# Mutations at the interface between an antibody Fv and a GrpB family protein

The starting design is an antibody Fv modelled against a GrpB family protein from Pseudomonadota. It sits across several β-strands, an adjacent helix and the target's N-terminal segment.

Target sequence: MGKHLVAIHHIGSTAVPGLAAKPIIDILLEVITHDSSDITSALCASGYQARGENGMSGRRYYTKGLQGRRTHHVHAFIQGSPDIIRHLAFRDYLRKYPDIRDSYAAVKYAAQRDCRGESNVYCELKNAFVQTHQQRALALYPF

Starting design: VH: QVQLVQSGAEVKKPGASVKVSCKASGYDISLYAMHWVRQAPGQGLEWMGYILAILDYMKYNEKFKGKATMTSDTSASTAYMELSSLRSDDTAVYYCARGESVGGSFAYWGQGTTVTVSS VL: DIVMTQSPSTLSASVGDRVTITCKASQSIGKELAWYQQKPGKAPKLLISDANKLQSGVPSRFSGSGSGTEFTLTISSLQPDDFATYFCQQIGPESYTFGQGTKLEIK

In silico complex, binder last:
Amino acid sequence: MGKHLVAIHHIGSTAVPGLAAKPIIDILLEVITHDSSDITSALCASGYQARGENGMSGRRYYTKGLQGRRTHHVHAFIQGSPDIIRHLAFRDYLRKYPDIRDSYAAVKYAAQRDCRGESNVYCELKNAFVQTHQQRALALYPF
Amino acid sequence: QVQLVQSGAEVKKPGASVKVSCKASGYDISLYAMHWVRQAPGQGLEWMGYILAILDYMKYNEKFKGKATMTSDTSASTAYMELSSLRSDDTAVYYCARGESVGGSFAYWGQGTTVTVSS
Amino acid sequence: DIVMTQSPSTLSASVGDRVTITCKASQSIGKELAWYQQKPGKAPKLLISDANKLQSGVPSRFSGSGSGTEFTLTISSLQPDDFATYFCQQIGPESYTFGQGTKLEIK
Repeated sequence: MGKHLVAIHHIGSTAVPGLAAKPIIDILLEVITHDSSDITSALCASGYQARGENGMSGRRYYTKGLQGRRTHHVHAFIQGSPDIIRHLAFRDYLRKYPDIRDSYAAVKYAAQRDCRGESNVYCELKNAFVQTHQQRALALYPF
Repeated sequence: QVQLVQSGAEVKKPGASVKVSCKASGYDISLYAMHWVRQAPGQGLEWMGYILAILDYMKYNEKFKGKATMTSDTSASTAYMELSSLRSDDTAVYYCARGESVGGSFAYWGQGTTVTVSS
Repeated sequence: DIVMTQSPSTLSASVGDRVTITCKASQSIGKELAWYQQKPGKAPKLLISDANKLQSGVPSRFSGSGSGTEFTLTISSLQPDDFATYFCQQIGPESYTFGQGTKLEIK
């Protein structure tokens, strides 16, 4: 994968011990540039599908699955992107505070069920939860 | 501190296989490439390939495709390299190595594992 | 594949000498080159990354230079501890090819 890949981080719920999660591994790649085809070519040769930005400006998103089920999500950001710190800070915060981790698991579960119903109450609670704790996580993050 | 400790020396007969282990400490082995390097007696260094476990990604030097198989057990913090259908010219010291970062120059090396193949 | 060619294959020198080892890549590799030192029975030790970046703990008498296809390792004043074999290496992205090595011997 070569010289443009600076760092790899395990992120998302599977990166937090004791956090209930789908068995999908979320991976953050720090890259020098999105213009290199080296990373995309290597990932695609290994069974990943490139998804472009997929709703987040400045991201390159890749997915891999087996038998119709997702197994890996890859999020690539250029070095210095605030999205890198945001993801790492939130992960580290949930690792450090088990009560908040468990609350997050409950809100995620409720929101997932809510998306199949008429109510947006739990989706709104999840968004507020994430927004509040992400800001606190950033304030506590050692740069 | 990063440390790589390899399994002990092996003596094998032609046609057998061998699996060399490399136990890593001081970091998460799934987040860094683990390289394997061969050095035959009195010879130079040959890069064999690497595994990047979290991505389920392996890159082999074409010379070693079908001969070497690299795997990783993240929960045991251990990488493996297996050689199949051993021949006498597979006799060498085999090293695991890790880069300074995810990639890059090989800053960390195992102590080496001597594999001897003799009839 | 890129071929990495070192010269000379063997170099005899005395303590205090200035020595230079050359590494040539068959294609341009920018500054993606490392230098290693290896003593008998030991794993290689990284000396220089990115053609000219000295590793922590490596004596300042070691230096690297070059870019593109030609690179040099220089030891400004040879010490007894420096008699070893030296390897250059291309650092990705597709392969990590070593040069054949240069054995630095006491004269």

Numbering is sequential along each chain. In heavy-chain CDR-H2, Leu52, Ile54 and Leu55 cover a largely aliphatic patch that includes target Ile8, Ile25, Ile27 and Leu43, while Asp56 pairs with target Lys64. Heavy-chain Leu31 and Val102 also meet target Ile8. At the target's N-terminus, heavy-chain Tyr50 and Tyr57 contact Met1, and light-chain Glu32 touches Lys3.

All structures and binding changes here are computed, and none has been checked by experiment. Each variant is built on and compared with the incumbent, the best design so far.

## 1. Heavy-chain p.Asp56Gln and p.Val102Leu

Asp56 forms a salt bridge with target Lys64, and Val102 in CDR-H3 lies against target Leu5, Ala7 and Ile8. The variant is a poorer predicted binder. Gln56 hydrogen-bonds to target Lys64 and touches His72, while Leu102 adds target Val6. Losing the charge pair may outweigh these gains, although neither mutation is tested alone.

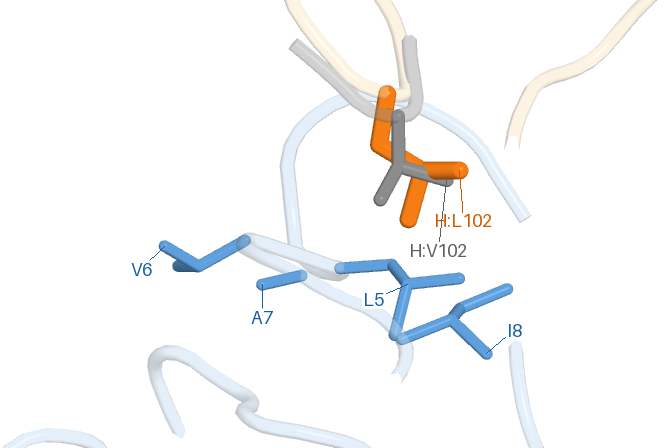
Heavy-chain p.Val102Leu beside target Leu5, Val6, Ala7 and Ile8, with the old side chain gray, the new one orange and target residues blue. These views use one predicted model apiece and draw its polar contacts as dashes; only those that persist from model to model count as bonds in the text.

## 2. Heavy-chain p.Leu55Ile and p.Tyr57Gly

Leu55 contacts target Ile27 and Leu43, and its backbone hydrogen-bonds to target Tyr48. Tyr57 rests on target Met1 and Ala42. Predicted affinity decreases sharply, and no reliable pose emerges. Isoleucine branches closer to the backbone and may fit poorly, while glycine removes a side chain and could loosen the loop.

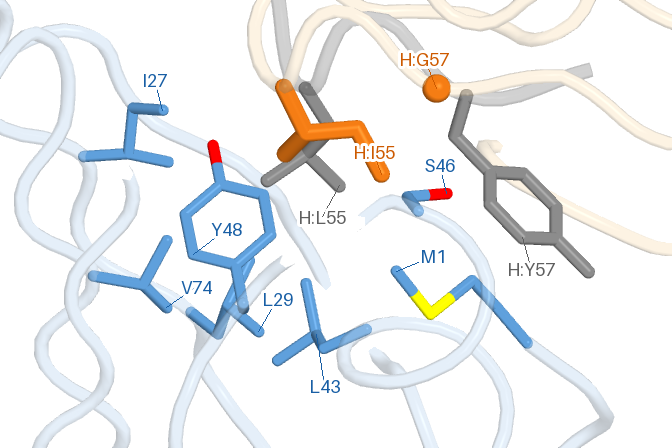
Heavy-chain p.Leu55Ile and p.Tyr57Gly with target Met1, Ile27, Leu43 and Tyr48.

## 3. Heavy-chain p.Tyr50Leu and p.Leu55Trp

Tyr50 in CDR-H2 hydrogen-bonds to the backbone of target Met1, and Leu55 bridges target Ile27 on a strand and Leu43 on the helix. The modelled interface deteriorates severely, leaving the Fv's placement uncertain. Leucine cannot replace tyrosine's hydroxyl, and tryptophan may be too large for position 55.

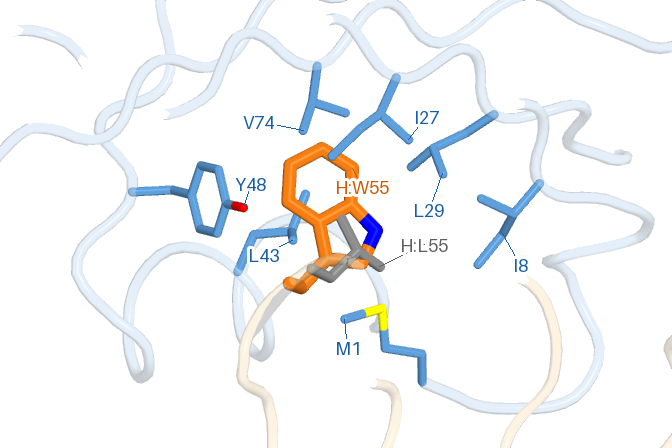
Heavy-chain p.Leu55Trp, overlaid on the earlier pose, among target Ile27, Leu29, Leu43 and Tyr48.

## 4. Heavy-chain p.Leu55Phe and p.Tyr57His

Both original residues reach the target helix, Leu55 at Leu43 and Tyr57 at Ala42. The variant greatly underperforms in silico and yields no dependable complex. A rigid phenyl ring may not suit the space that leucine fills, though histidine could share the blame.

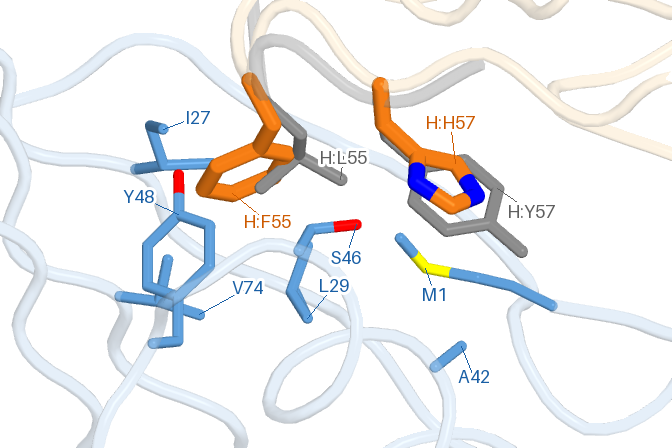
Heavy-chain p.Leu55Phe and p.Tyr57His, overlaid on the earlier pose, with target Met1, Ile27, Ala42 and Tyr48.

## 5. Heavy-chain p.Leu31Phe

Leu31 in CDR-H1 touches target Ile8 and His9. Predicted binding is strongly reduced by this single mutation. The new contacts cannot be assigned with confidence, but phenylalanine is also hydrophobic, so size or shape is the likelier problem.

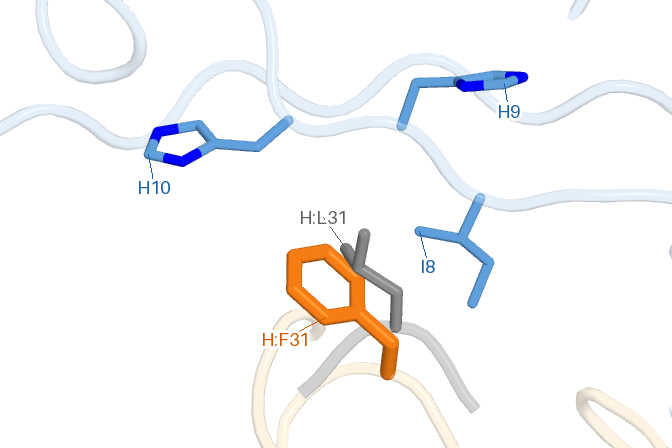
Heavy-chain p.Leu31Phe next to target Ile8, His9 and His10.

## 6. Heavy-chain p.Leu55Ile and p.Tyr57Arg

Leu55 sits against target Ile27 and Leu43, and Tyr57 against target Met1 and Ala42. The result is a far poorer predicted binder with no settled pose. Isoleucine at 55 has now fared badly with two different partners, which casts suspicion on it without isolating it.

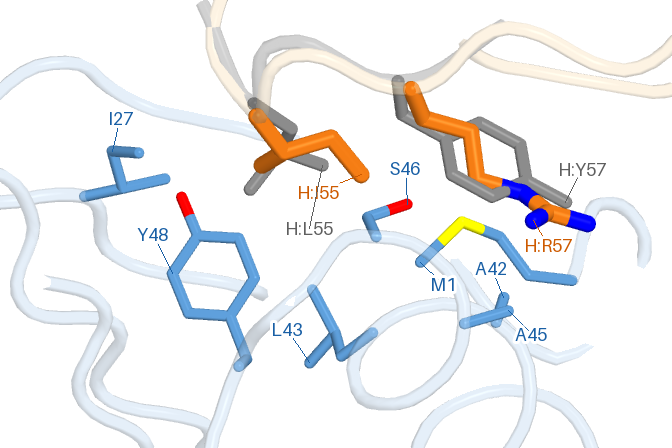
Heavy-chain p.Leu55Ile and p.Tyr57Arg near target Met1, Ile27, Ala42 and Leu43.

## 7. Heavy-chain p.Leu55Val

This mutation alone shortens the side chain that meets target Ile27 and Leu43. Predicted affinity decreases steeply, and the Fv cannot be placed reliably. Position 55 is therefore sensitive in its own right, probably because the patch needs leucine's reach and shape as well as its hydrophobicity.

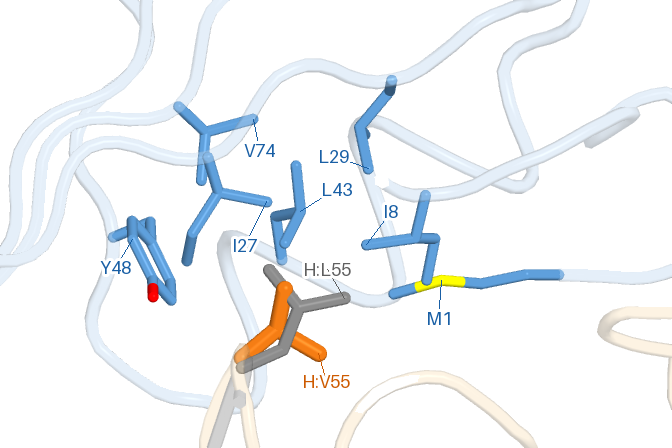
Heavy-chain p.Leu55Val among target Ile27, Leu29, Leu43 and Val74.

## 8. Heavy-chain p.Ile54Ser and p.Tyr57Trp

Ile54 covers target His10, Ile25 and Ile27 on the strands, while Tyr57 contacts target Met1 and Ala42. The variant underperforms in silico. Ser54 only grazes the target, Trp57 lies on target Ala42 and Leu43, and contacts around target Met1 rearrange. Small, polar serine plausibly leaves the hydrophobic strand surface poorly covered, although tryptophan may also contribute.

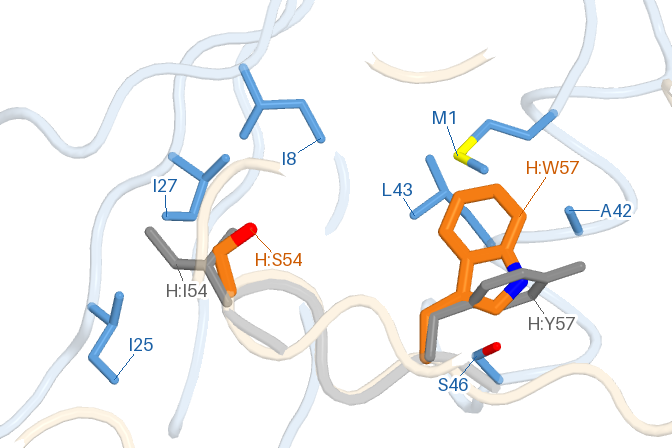
Heavy-chain p.Ile54Ser and p.Tyr57Trp with target Ile25, Ile27, Ala42 and Leu43.

## 9. Heavy-chain p.Asp56Glu and p.Tyr57Val

Asp56 pairs with target Lys64, and Tyr57 spans target Met1 and Ala42. The modelled interface improves, and both mutations are carried forward. Glu56 keeps the salt bridge and reaches target His72, while Val57 retains only target Met1. Heavy-chain Leu55 leaves Met1, whose backbone gains hydrogen bonds to light-chain Pro93 and Tyr96. The longer acid may fit better, or the smaller valine may let the target's N-terminus settle against the light chain.

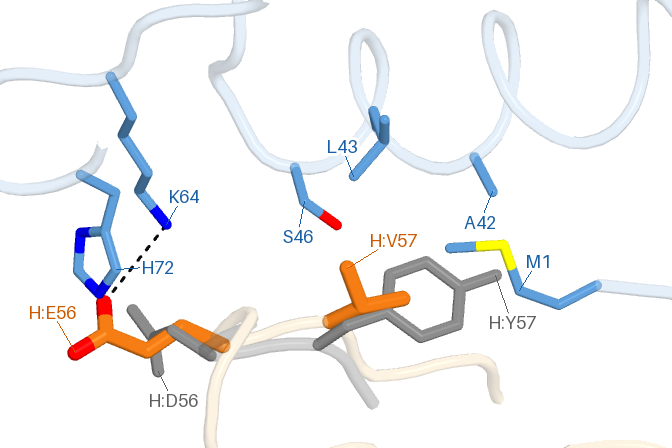
Heavy-chain p.Asp56Glu and p.Tyr57Val with target Met1, Ala42, Lys64 and His72.

## 10. Heavy-chain p.Leu31Ala and p.Ile54Gln

In the incumbent, Leu31 contacts target Ile8, and Ile54 contacts target His10, Ile25 and Ile27. Predicted binding is greatly reduced. Ala31 scarcely reaches Ile8, and Gln54 meets Ile8 and Ile27 but gives up His10 and Ile25. Thinner nonpolar coverage of the strands is a likely cause, despite added contacts elsewhere in CDR-H2.

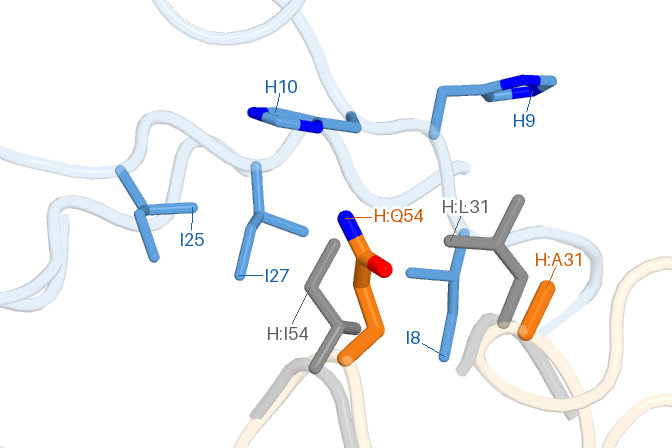
Heavy-chain p.Leu31Ala and p.Ile54Gln with target Ile8, His10, Ile25 and Ile27.

## 11. Light-chain p.Pro93Lys

Pro93 in CDR-L3 touches target Asp38 and shares a backbone-to-backbone hydrogen bond with target Met1. Predicted binding is essentially unchanged, so the incumbent stays. Lys93 makes no persistent contact, even with the acidic Asp38, and light-chain Tyr96 loses its bond to Met1. The contacts do not explain why these losses cost so little.

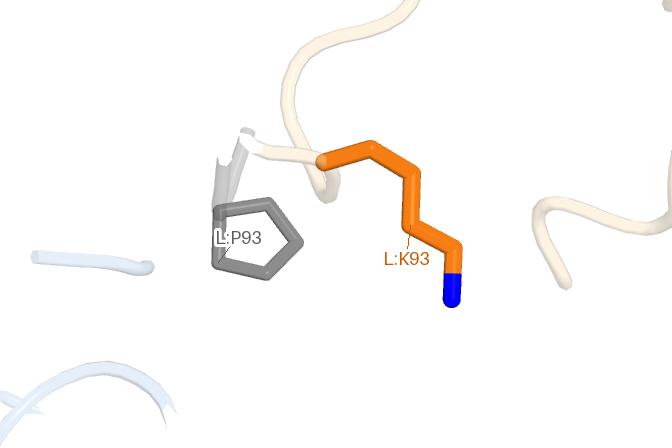
Light-chain p.Pro93Lys, with the earlier binder overlaid on the new pose and no target residue near enough to draw.

## 12. Heavy-chain p.Leu52Val and p.Leu55Val

Leu52 lies against target Met1 and Ile8, and Leu55 against target Ile27 and Leu43. The variant is a much poorer predicted binder and lacks a trustworthy pose. Valine at 55 is already damaging alone in variant 7, so little can be inferred about position 52.

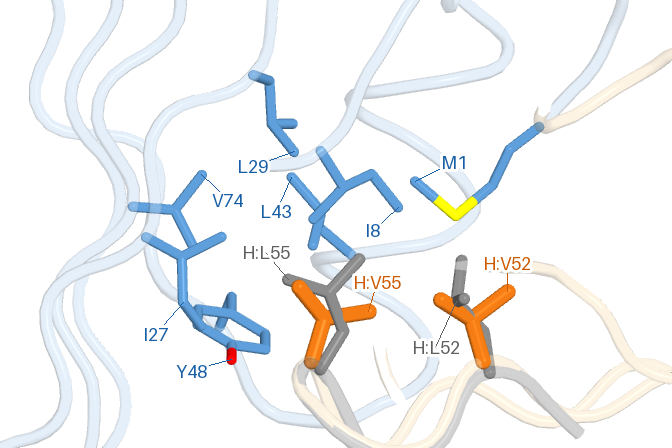
Heavy-chain p.Leu52Val and p.Leu55Val with target Met1, Ile8, Ile27 and Leu43.

## 13. Heavy-chain p.Leu52Ile

Leu52, which touches target Met1 and Ile8, is exchanged for its β-branched isomer. Predicted affinity increases, and this variant becomes the incumbent. Ile52 keeps only Ile8, while heavy-chain Leu55 gains target Leu29. The altered branching may seat CDR-H2 more snugly on the hydrophobic patch.

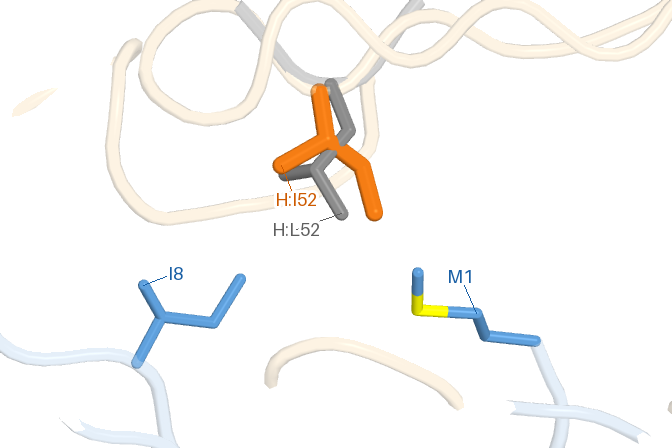
Heavy-chain p.Leu52Ile beside target Met1 and Ile8.

## 14. Heavy-chain p.Leu31Val and p.Leu55Asp

Leu31 meets target Ile8, and Leu55 now nestles among target Ile27, Leu29 and Leu43. The modelled interface deteriorates drastically, with no credible binding geometry. Burying a carboxylate among aliphatic side chains is probably costly, and the shorter residue at 31 may add to the loss.

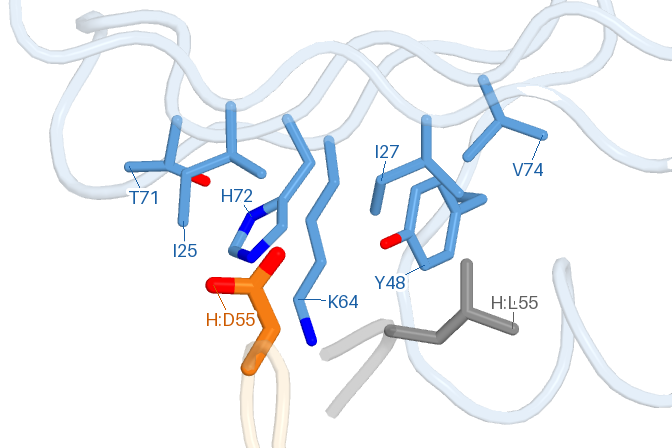
Heavy-chain p.Leu55Asp, overlaid on the earlier pose, near target Ile27, Tyr48, Lys64 and His72.

## 15. Heavy-chain p.Leu31Asn and p.Glu56Gln

Leu31 rests on target Ile8, while Glu56 pairs with target Lys64 and touches His72. Predicted binding is reduced. Asn31 still contacts Ile8, but Gln56 only brushes the target, and light-chain Tyr96 loses its bond to target Met1. As in variant 1, the loss accompanies a neutral amide at 56, suggesting that the charge matters, although both variants carry a second mutation.

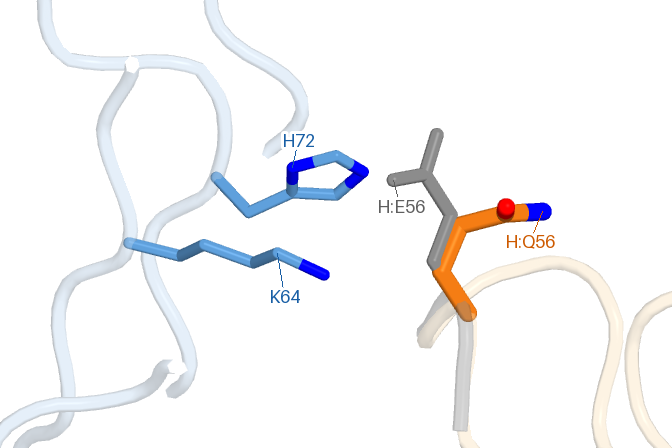
Heavy-chain p.Glu56Gln beside target Lys64 and His72.

## 16. Heavy-chain p.Ile54Gln and light-chain p.Pro93His

Ile54 covers target His10, Ile25 and Ile27, and its backbone hydrogen-bonds to target His72. Pro93 engages target Met1 and Asp38. In silico, the variant underperforms by a wide margin, and its pose is unresolved. Because position 93 tolerates lysine and every polar replacement at 54 accompanies a loss, glutamine is the likelier cause.

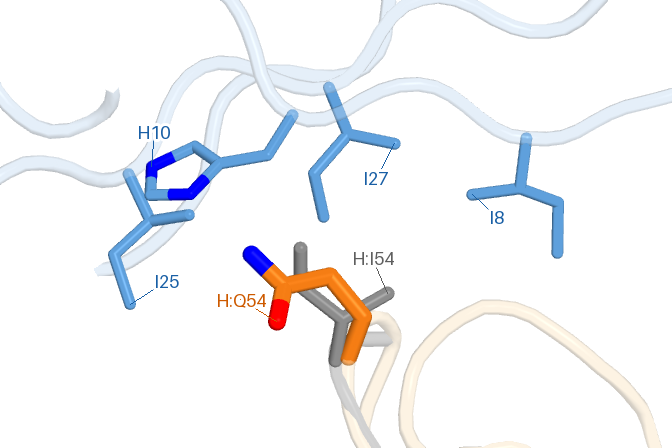
Heavy-chain p.Ile54Gln with target Ile8, His10, Ile25 and Ile27.

## 17. Heavy-chain p.Gly103Phe and light-chain p.Glu32Asp

Gly103 in CDR-H3 makes only glancing contact with target Gly2 and Leu5, and Glu32 in CDR-L1 forms a salt bridge with target Lys3. The variant outperforms the incumbent in silico, and both mutations are kept. Phe103 lies against target Met1 and Gly2, and Asp32 preserves the salt bridge. Heavy-chain Ser101 gains a hydrogen bond to the backbone of target Val6, and light-chain Pro93 adds packing against Met1. The ring may fill open space beside the target's N-terminus, but its effect cannot be separated from that of the shorter acid.

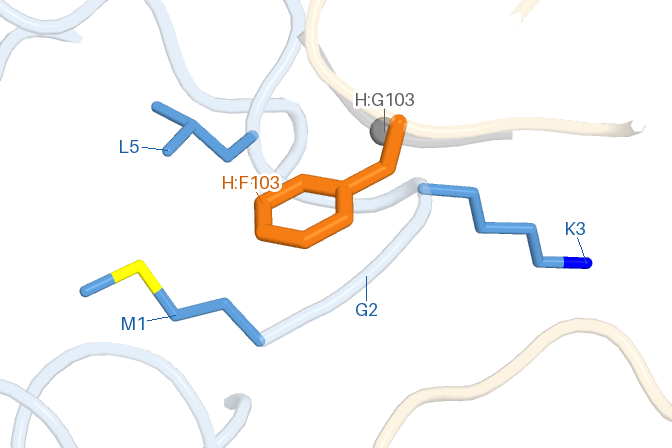
Heavy-chain p.Gly103Phe with target Met1, Gly2, Lys3 and Leu5.

## The resulting design

Variant 17 is the best overall and a far better predicted binder than the starting design, with a confidently modelled interface. It carries heavy-chain p.Leu52Ile, p.Asp56Glu, p.Tyr57Val and p.Gly103Phe, together with light-chain p.Glu32Asp.

Final design: VH: QVQLVQSGAEVKKPGASVKVSCKASGYDISLYAMHWVRQAPGQGLEWMGYIIAILEVMKYNEKFKGKATMTSDTSASTAYMELSSLRSDDTAVYYCARGESVFGSFAYWGQGTTVTVSS VL: DIVMTQSPSTLSASVGDRVTITCKASQSIGKDLAWYQQKPGKAPKLLISDANKLQSGVPSRFSGSGSGTEFTLTISSLQPDDFATYFCQQIGPESYTFGQGTKLEIK

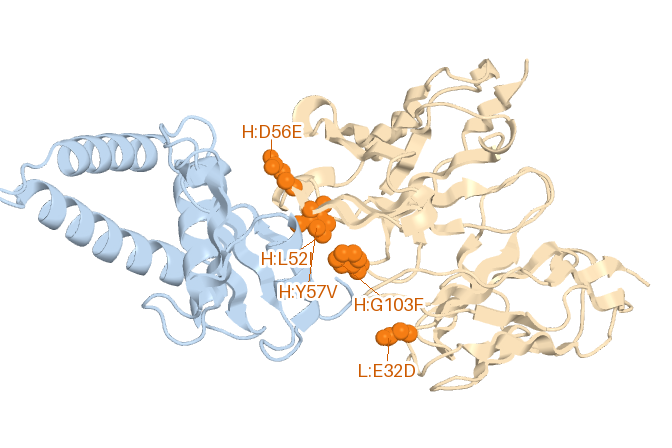
The final complex, with the target pale blue, the binder pale orange and side chains that differ from the start as orange spheres.

## What this target wants from a binder

The predictions favor closely fitted aliphatic side chains over the target's strands. Heavy-chain Leu55 sits among target Ile27, Leu29 and Leu43, and heavy-chain Ile54 covers target His10, Ile25 and Ile27. Heavy-chain Leu31, Ile52 and Val102 gather around target Ile8. Shape preferences are local: β-branched isoleucine is favored over leucine at 52, whereas leucine is strongly favored over valine at 55.

Around this core, the predictions favor an acid at heavy-chain 56 facing target Lys64, and the best design retains another at light-chain 32 facing target Lys3. Heavy-chain Val57 and Phe103 suit the surface around target Met1, although each is supported only as part of a pair. Light-chain 93 appears less critical.

The predictions argue against replacing heavy-chain Leu55 or placing phenylalanine at heavy-chain 31. On the evidence of paired mutations, polar residues at heavy-chain 54 and loss of the negative charge at heavy-chain 56 are also best avoided.